Interviewer: The target is 4a-hydroxytetrahydrobiopterin dehydratase from a Gammaproteobacteria bacterium: MGNVEQGIRERLARELPQWSLEQDHLRRHYATGGWRTSMLLANGISHLAELAWHHPDLEVSWGGVVVRLRTHSENAITDKDFELAAMIEQSATWRPAEGSSLEGAPRQGQWRYLDEA

The starting antibody Fv, numbered sequentially along each chain, is: VH: DVQLQESGPSLVKPSQTLSLTCSVTGDSSKYFYWSWIRKFPGNRLEYMGYVMKSGYSLYNPSLKSRISITRDTSKNQYYLDLNSVTTEDTATYYCANGALDYWGQGTLVTVSA VL: DIVLTQSPATLSVTPGNSVSLSCRASQSISNNLHWYQQKSHESPRLLIKYVSTLESGIPSRFRGRGRGTRFRLSINSVETEDFGMYFCQQNNLGMYTFGGGTKLEIK

Designer: Every structure and binding outcome here comes from computation, not experiment.

Interviewer: The first design swaps VH Y to F at position 33 and G to L at position 55. Y33 hydrogen-bonds to the target's A13 backbone and packs against R14 and P17; G55 grazes R95. What happens to the strength of the complex?

Designer: It is predicted to weaken greatly, with no reliable pose. Phenylalanine lacks tyrosine's hydrogen-bonding hydroxyl, and leucine may strain the loop, so either could be responsible.

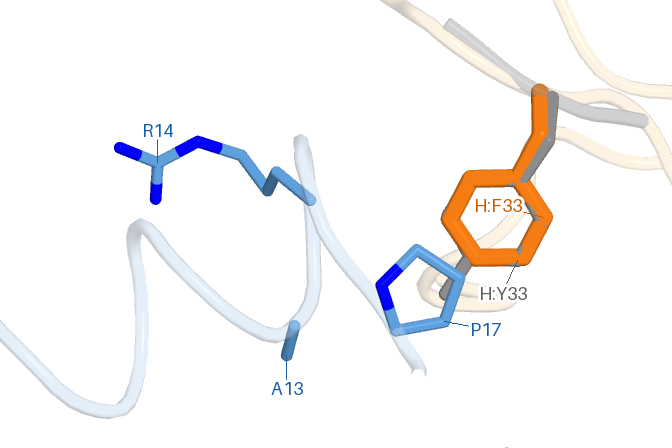
VH Y to F at position 33 beside target A13, R14 and P17, with the old side chain gray, the new orange and the target blue. Dashes in these pictures mark polar contacts in a single prediction; the text follows the consensus of the predictions, so the two can differ.

Interviewer: Are VH F to H at position 32 and VL N to K at position 31 likely to hurt? They replace contacts with target E15 and M1, respectively.

Designer: Yes, badly, by prediction. The model cannot place the antibody confidently. Lysine might be unwelcome near the target's R9, but the swaps aren't separated.

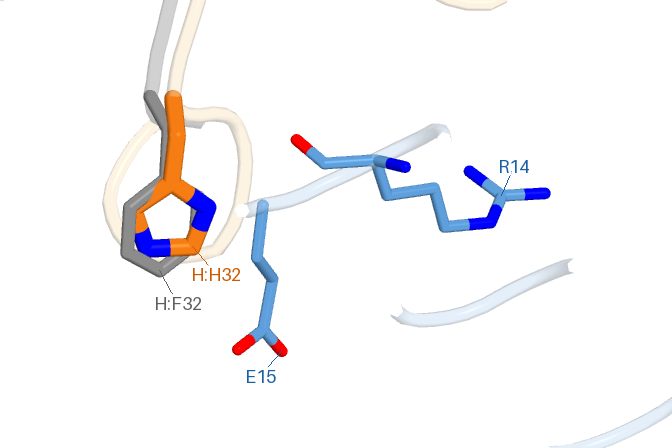
VH F to H at position 32, overlaid on the earlier pose, near target R14 and E15.

Interviewer: Take VH F to K at position 32 with VL N to Y at position 91. F32 rests on target E15, and N91 just brushes A13. Does that cost us binding?

Designer: No, it gains predicted binding and becomes the incumbent. K32 still packs against E15, while Y91 packs against A13 and hydrogen-bonds to the P17 backbone. Lysine may suit its acidic neighbor, and tyrosine reaches farther than asparagine; both could contribute.

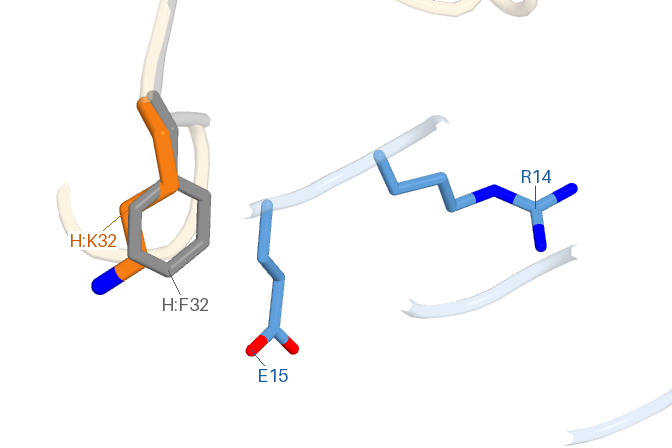
VH F to K at position 32, near target R14 and E15.

Interviewer: Is binding better after VH L to E at position 58 and VL L to F at position 93? L58 contacts target A117; L93 packs against Q18 and hydrogen-bonds to it through its backbone.

Designer: No, it's predicted to be far worse, without a trustworthy pose. Added charge or added bulk might be the trouble.

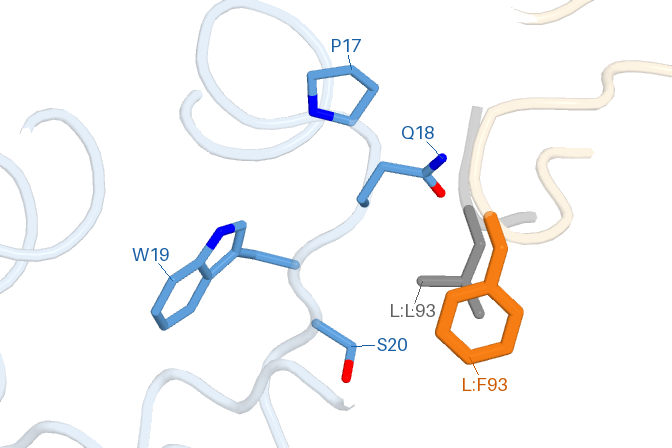
VL L to F at position 93, beside target P17, Q18, W19 and S20.

Interviewer: What about VH M to E at position 52 with VL L to R at position 54? M52 lies against target E89, and L54 has no steady contact.

Designer: They greatly weaken the modelled complex, leaving its pose uncertain. Repulsion between the new glutamate and E89 is plausible, though the arginine isn't cleared.

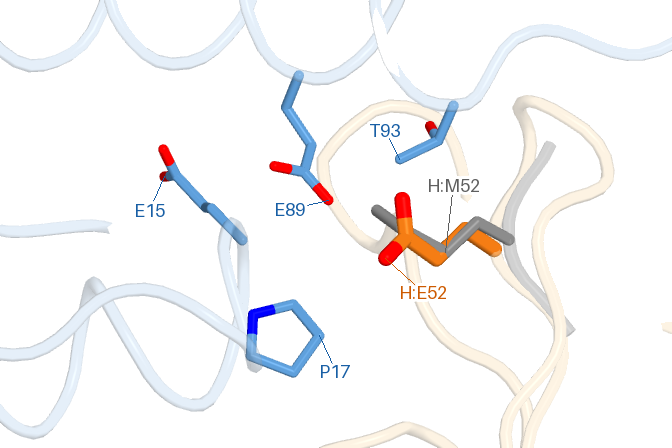
VH M to E at position 52, overlaid on the earlier pose, near target E15, P17, E89 and T93.

Interviewer: VL N32 makes no lasting target contact. Is N to D at position 32 likely to hurt?

Designer: No, it should help, and this is the new incumbent. D32 forms a salt bridge with target R9, and VL Y50 gains a hydrogen bond to the E10 backbone. Aspartate is about asparagine's size, so it probably adds a complementary charge without crowding.

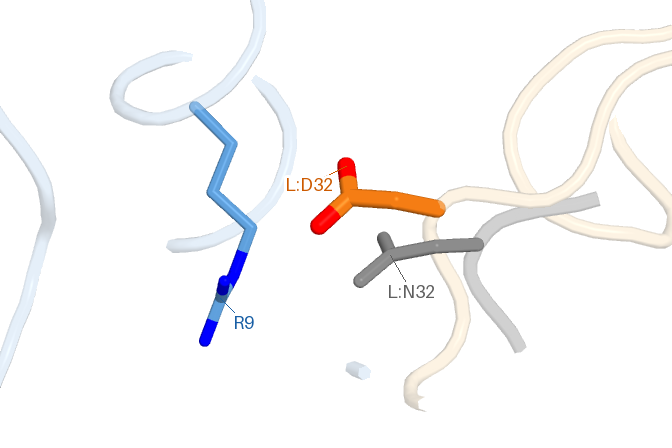
VL N to D at position 32, beside target R9.

Interviewer: Do VH Y to W at position 33 and VL L to F at position 93 cost anything? Y33 engages target A13, R14 and P17, and L93 engages Q18.

Designer: Yes, much predicted binding is lost. W33 hydrogen-bonds to the A13 and R14 backbones, and F93 adds packing against S20. But R14 loses VH A99's packing and VH D101's salt bridge, and VL Y50 loses its bond to E10. The larger rings may displace their neighbors.

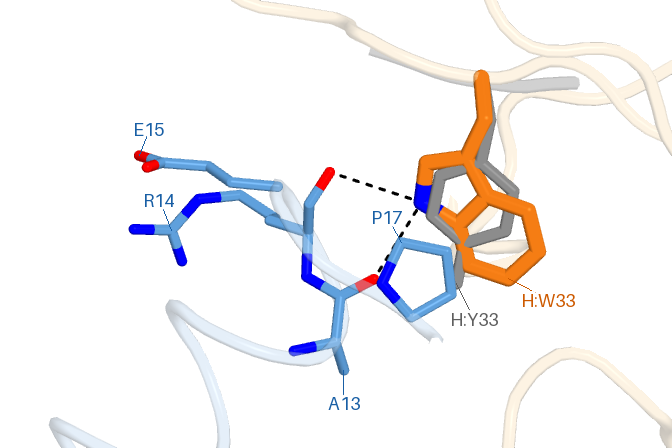
VH Y to W at position 33, near target A13, R14, E15 and P17.

Interviewer: Is binding better after VH S to G at position 54 and D to A at position 101? S54 hydrogen-bonds to target T93 and, backbone to backbone, R95. D101 pairs with R14.

Designer: Not better; about unchanged in the prediction, so the incumbent stays. G54 only skims R95 and the salt bridge goes, while VH M52 gains packing on P17 and VH A99 on A13. That may compensate, and the lost bonds look dispensable here.

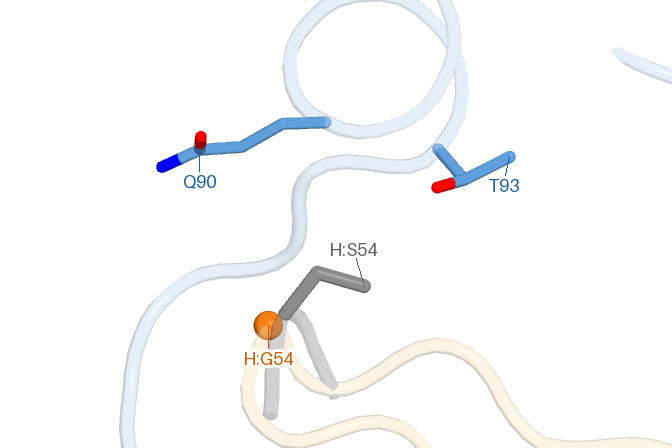
VH S to G at position 54, near target Q90 and T93.

Interviewer: In the incumbent, VH L58 only grazes target Q18. What does L to N at position 58 do to the complex's strength?

Designer: Nothing notable is predicted, and we keep leucine. N58 lightly touches Q18 and A117, and VH M52 picks up packing against E89. Such a marginal contact apparently tolerates a neutral polar residue.

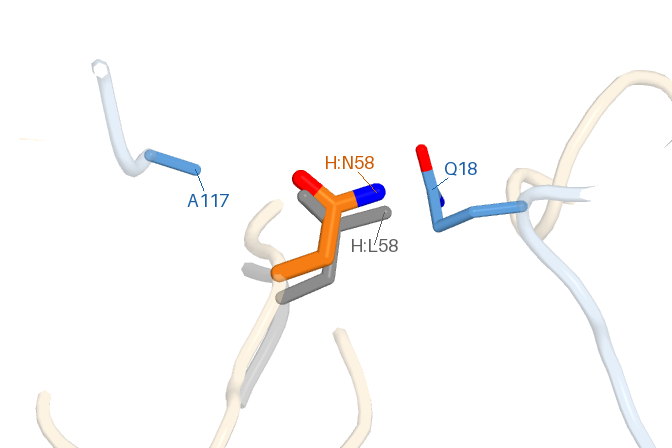
VH L to N at position 58, near target Q18 and A117.

Interviewer: Would VH Y to F at position 33 hurt alongside VL G to F at position 94? Y33 bonds to target A13, and G94's backbone bonds to that of P17.

Designer: Yes, it likely hurts severely, and no dependable pose emerges. The missing hydroxyl is again a suspect, but so is a ring where glycine lets the backbones approach closely.

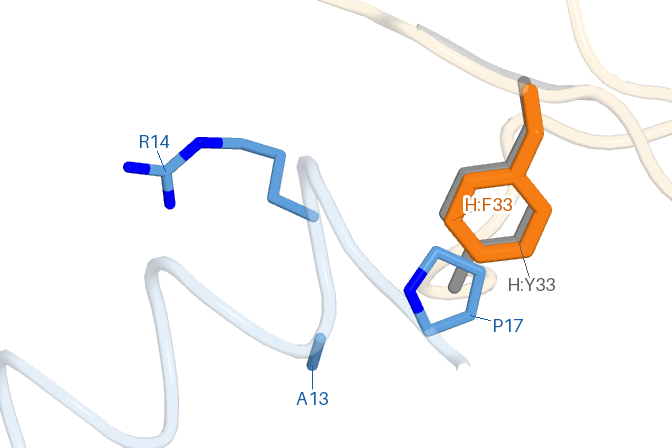
VH Y to F at position 33, beside target A13, R14 and P17.

Interviewer: Does VH S to D at position 54 alone cost binding? That's the serine bonded to target T93 and R95.

Designer: Yes, the predicted loss is large, and the placement becomes unreliable. Since the earlier glycine design held up, losing serine's bonds seems insufficient to explain it. More likely, aspartate's charge or size fits poorly near target E89.

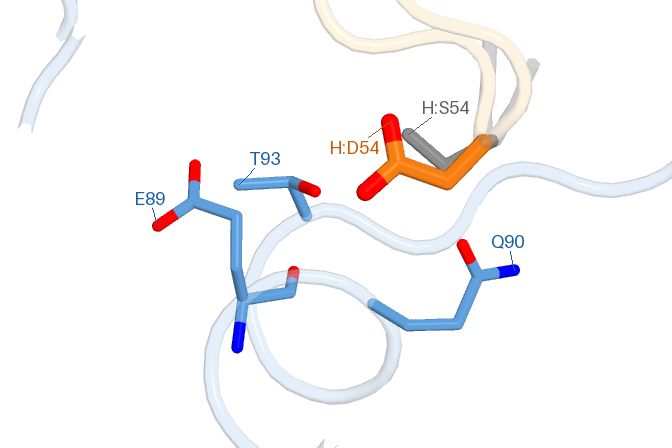
VH S to D at position 54, overlaid on the earlier pose, near target E89, Q90 and T93.

Interviewer: Next are VL T to N at position 53 and Y to V at position 91. T53 hydrogen-bonds to target Q6; Y91 engages A13 and P17. Is binding better?

Designer: No, far worse in the model, which finds no convincing pose. Valine has neither tyrosine's reach nor its hydroxyl, though disturbing the Q6 bond could also matter.

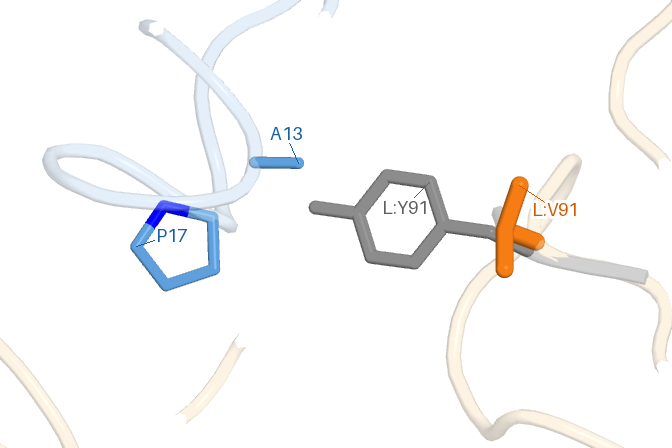
VL Y to V at position 91, overlaid on the earlier pose, near target A13 and P17.

Interviewer: VH D101 pairs with target R14, and VL Y50 spreads across M1, Q6, R9 and E10. What do VH D to L at position 101 and VL Y to M at position 50 do?

Designer: They sharply weaken predicted binding, with no settled pose. The design with alanine at 101 held up, so I suspect the loss of Y50's broad ring, although leucine's bulk remains untested alone.

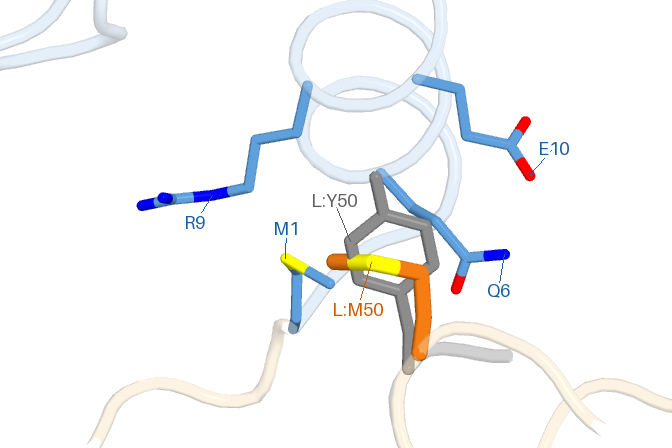
VL Y to M at position 50, overlaid on the earlier pose, near target M1, Q6, R9 and E10.

Interviewer: Is VL D to T at position 32 likely to hurt? The aspartate forms the salt bridge with target R9.

Designer: Yes, it is expected to hurt greatly, and the pose is in doubt. Threonine cannot supply that charge. Neutral asparagine did support a pose, though, so threonine's branched shape may also fit badly.

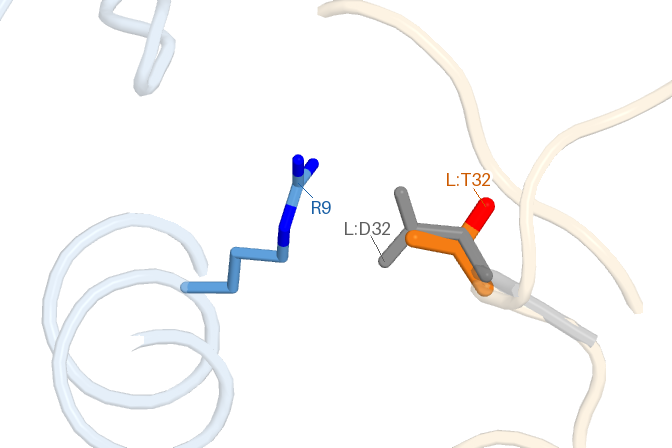
VL D to T at position 32, overlaid on the earlier pose, beside target R9.

Interviewer: Do VH S to G at position 54 and VL Y to S at position 91 cost anything? The old residues contact target T93 and R95, and A13 and P17, respectively.

Designer: Yes, a great deal of modelled binding. G54 grazes R95, S91 has no steady contact, and the salt bridges to R9 and R14 disappear. Because the same glycine was tolerated earlier, losing Y91 is the likelier cause; its ring may steady the surrounding interface.

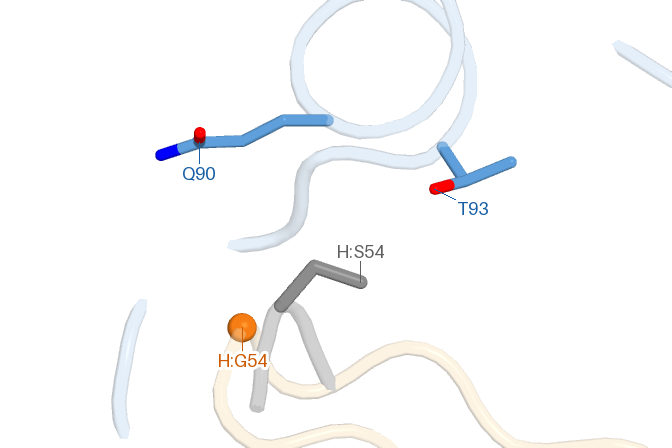
VH S to G at position 54, beside target Q90 and T93.

Interviewer: Is binding better after VH S to A at position 54 and VL L to E at position 93? S54 bonds to target T93 and R95, and L93 holds Q18.

Designer: No, it's predicted to be worse. A54 only skims R95, and E93 merely brushes P17 and Q18. Given the glycine result, I lean toward the lost leucine packing as the explanation, without excluding alanine.

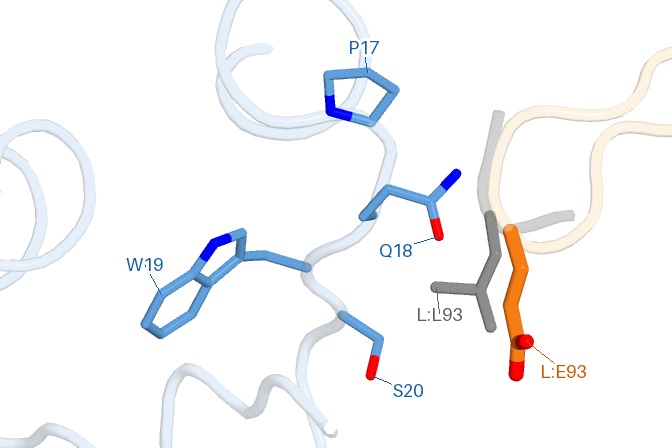
VL L to E at position 93, near target P17, Q18, W19 and S20.

Interviewer: What do VH Y to G at position 56 and VL N to D at position 31 do to the complex? Y56 packs against target T93 and hydrogen-bonds to E116; N31 hardly touches M1.

Designer: They strengthen it in the prediction, giving a new incumbent. G56 bonds backbone to backbone with T93, VH L58 packs against Q18, and VH framework residues T70 and R71 bond to E98. VH S54's bond to T93 and VL L93's to Q18 are lost. Removing the ring may let VH settle closer. D31 still only grazes M1, but its charge could contribute.

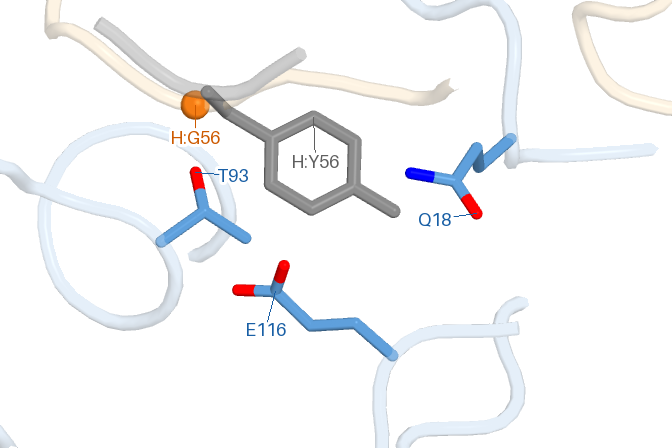
VH Y to G at position 56, near target Q18, T93 and E116.

Interviewer: Would VH G to Y at position 56 with VL L to E at position 93 hurt? G56 has that backbone bond to target T93, and L93 packs against Q18.

Designer: Yes, it likely hurts a lot. Y56 contacts Q18 and T93, and E93 shifts to S20. VH S54 regains its T93 bond, but VH L58's packing on Q18 and VH T70's bond to E98 go. Tyrosine may undo the closer fit, and glutamate at 93 has now appeared in two poorer designs.

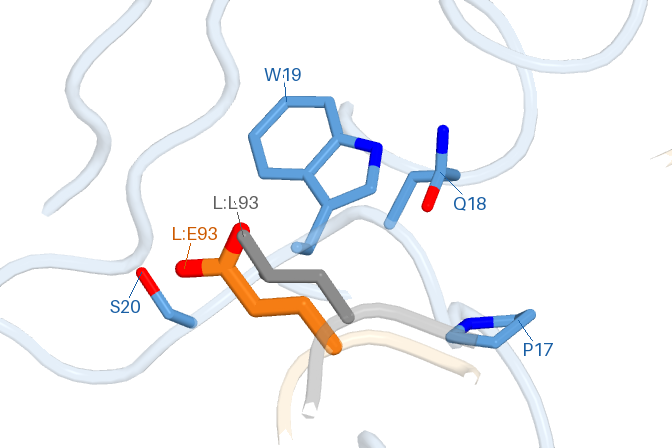
VL L to E at position 93, beside target P17, Q18, W19 and S20.

Interviewer: Which design is best overall?

Designer: The incumbent carrying VH K32 and G56 with VL D31, D32 and Y91. It has a confident modelled interface and far better predicted binding than the start: VH: DVQLQESGPSLVKPSQTLSLTCSVTGDSSKYKYWSWIRKFPGNRLEYMGYVMKSGGSLYNPSLKSRISITRDTSKNQYYLDLNSVTTEDTATYYCANGALDYWGQGTLVTVSA VL: DIVLTQSPATLSVTPGNSVSLSCRASQSISDDLHWYQQKSHESPRLLIKYVSTLESGIPSRFRGRGRGTRFRLSINSVETEDFGMYFCQQYNLGMYTFGGGTKLEIK

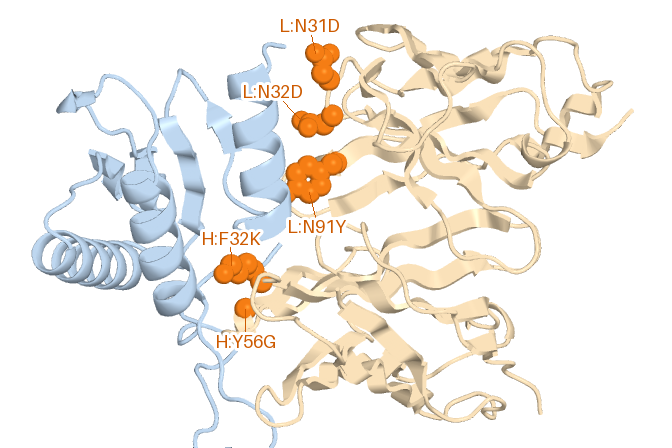
The final complex, with the target pale blue, the binder pale orange and changed side chains as orange spheres.

Interviewer: What does this target want from a binder?

Designer: Along the target's Q6 to E15 helix and the following loop, the predictions favor tyrosines at VH 33, VL 50 and VL 91, each combining packing with a hydrogen bond to target backbone. They also favor complementary charges: VL D32 against R9, the clearest single gain, with VL K49 against E10 and VH K32 beside E15. VH D101's bridge to R14 seems more expendable.

Near target P17 and Q18, they favor keeping VL L93 and G94. Near T93 to E98, they favor small, neutral residues at VH 54 and 56, apparently letting backbones meet and the framework join in.

They disfavor aspartate at VH 54 and threonine at VL 32. Less certainly, since these swaps came in pairs, they argue against glutamate at VH 52, ring or acidic side chains at VL 93, and replacing any of those three tyrosines.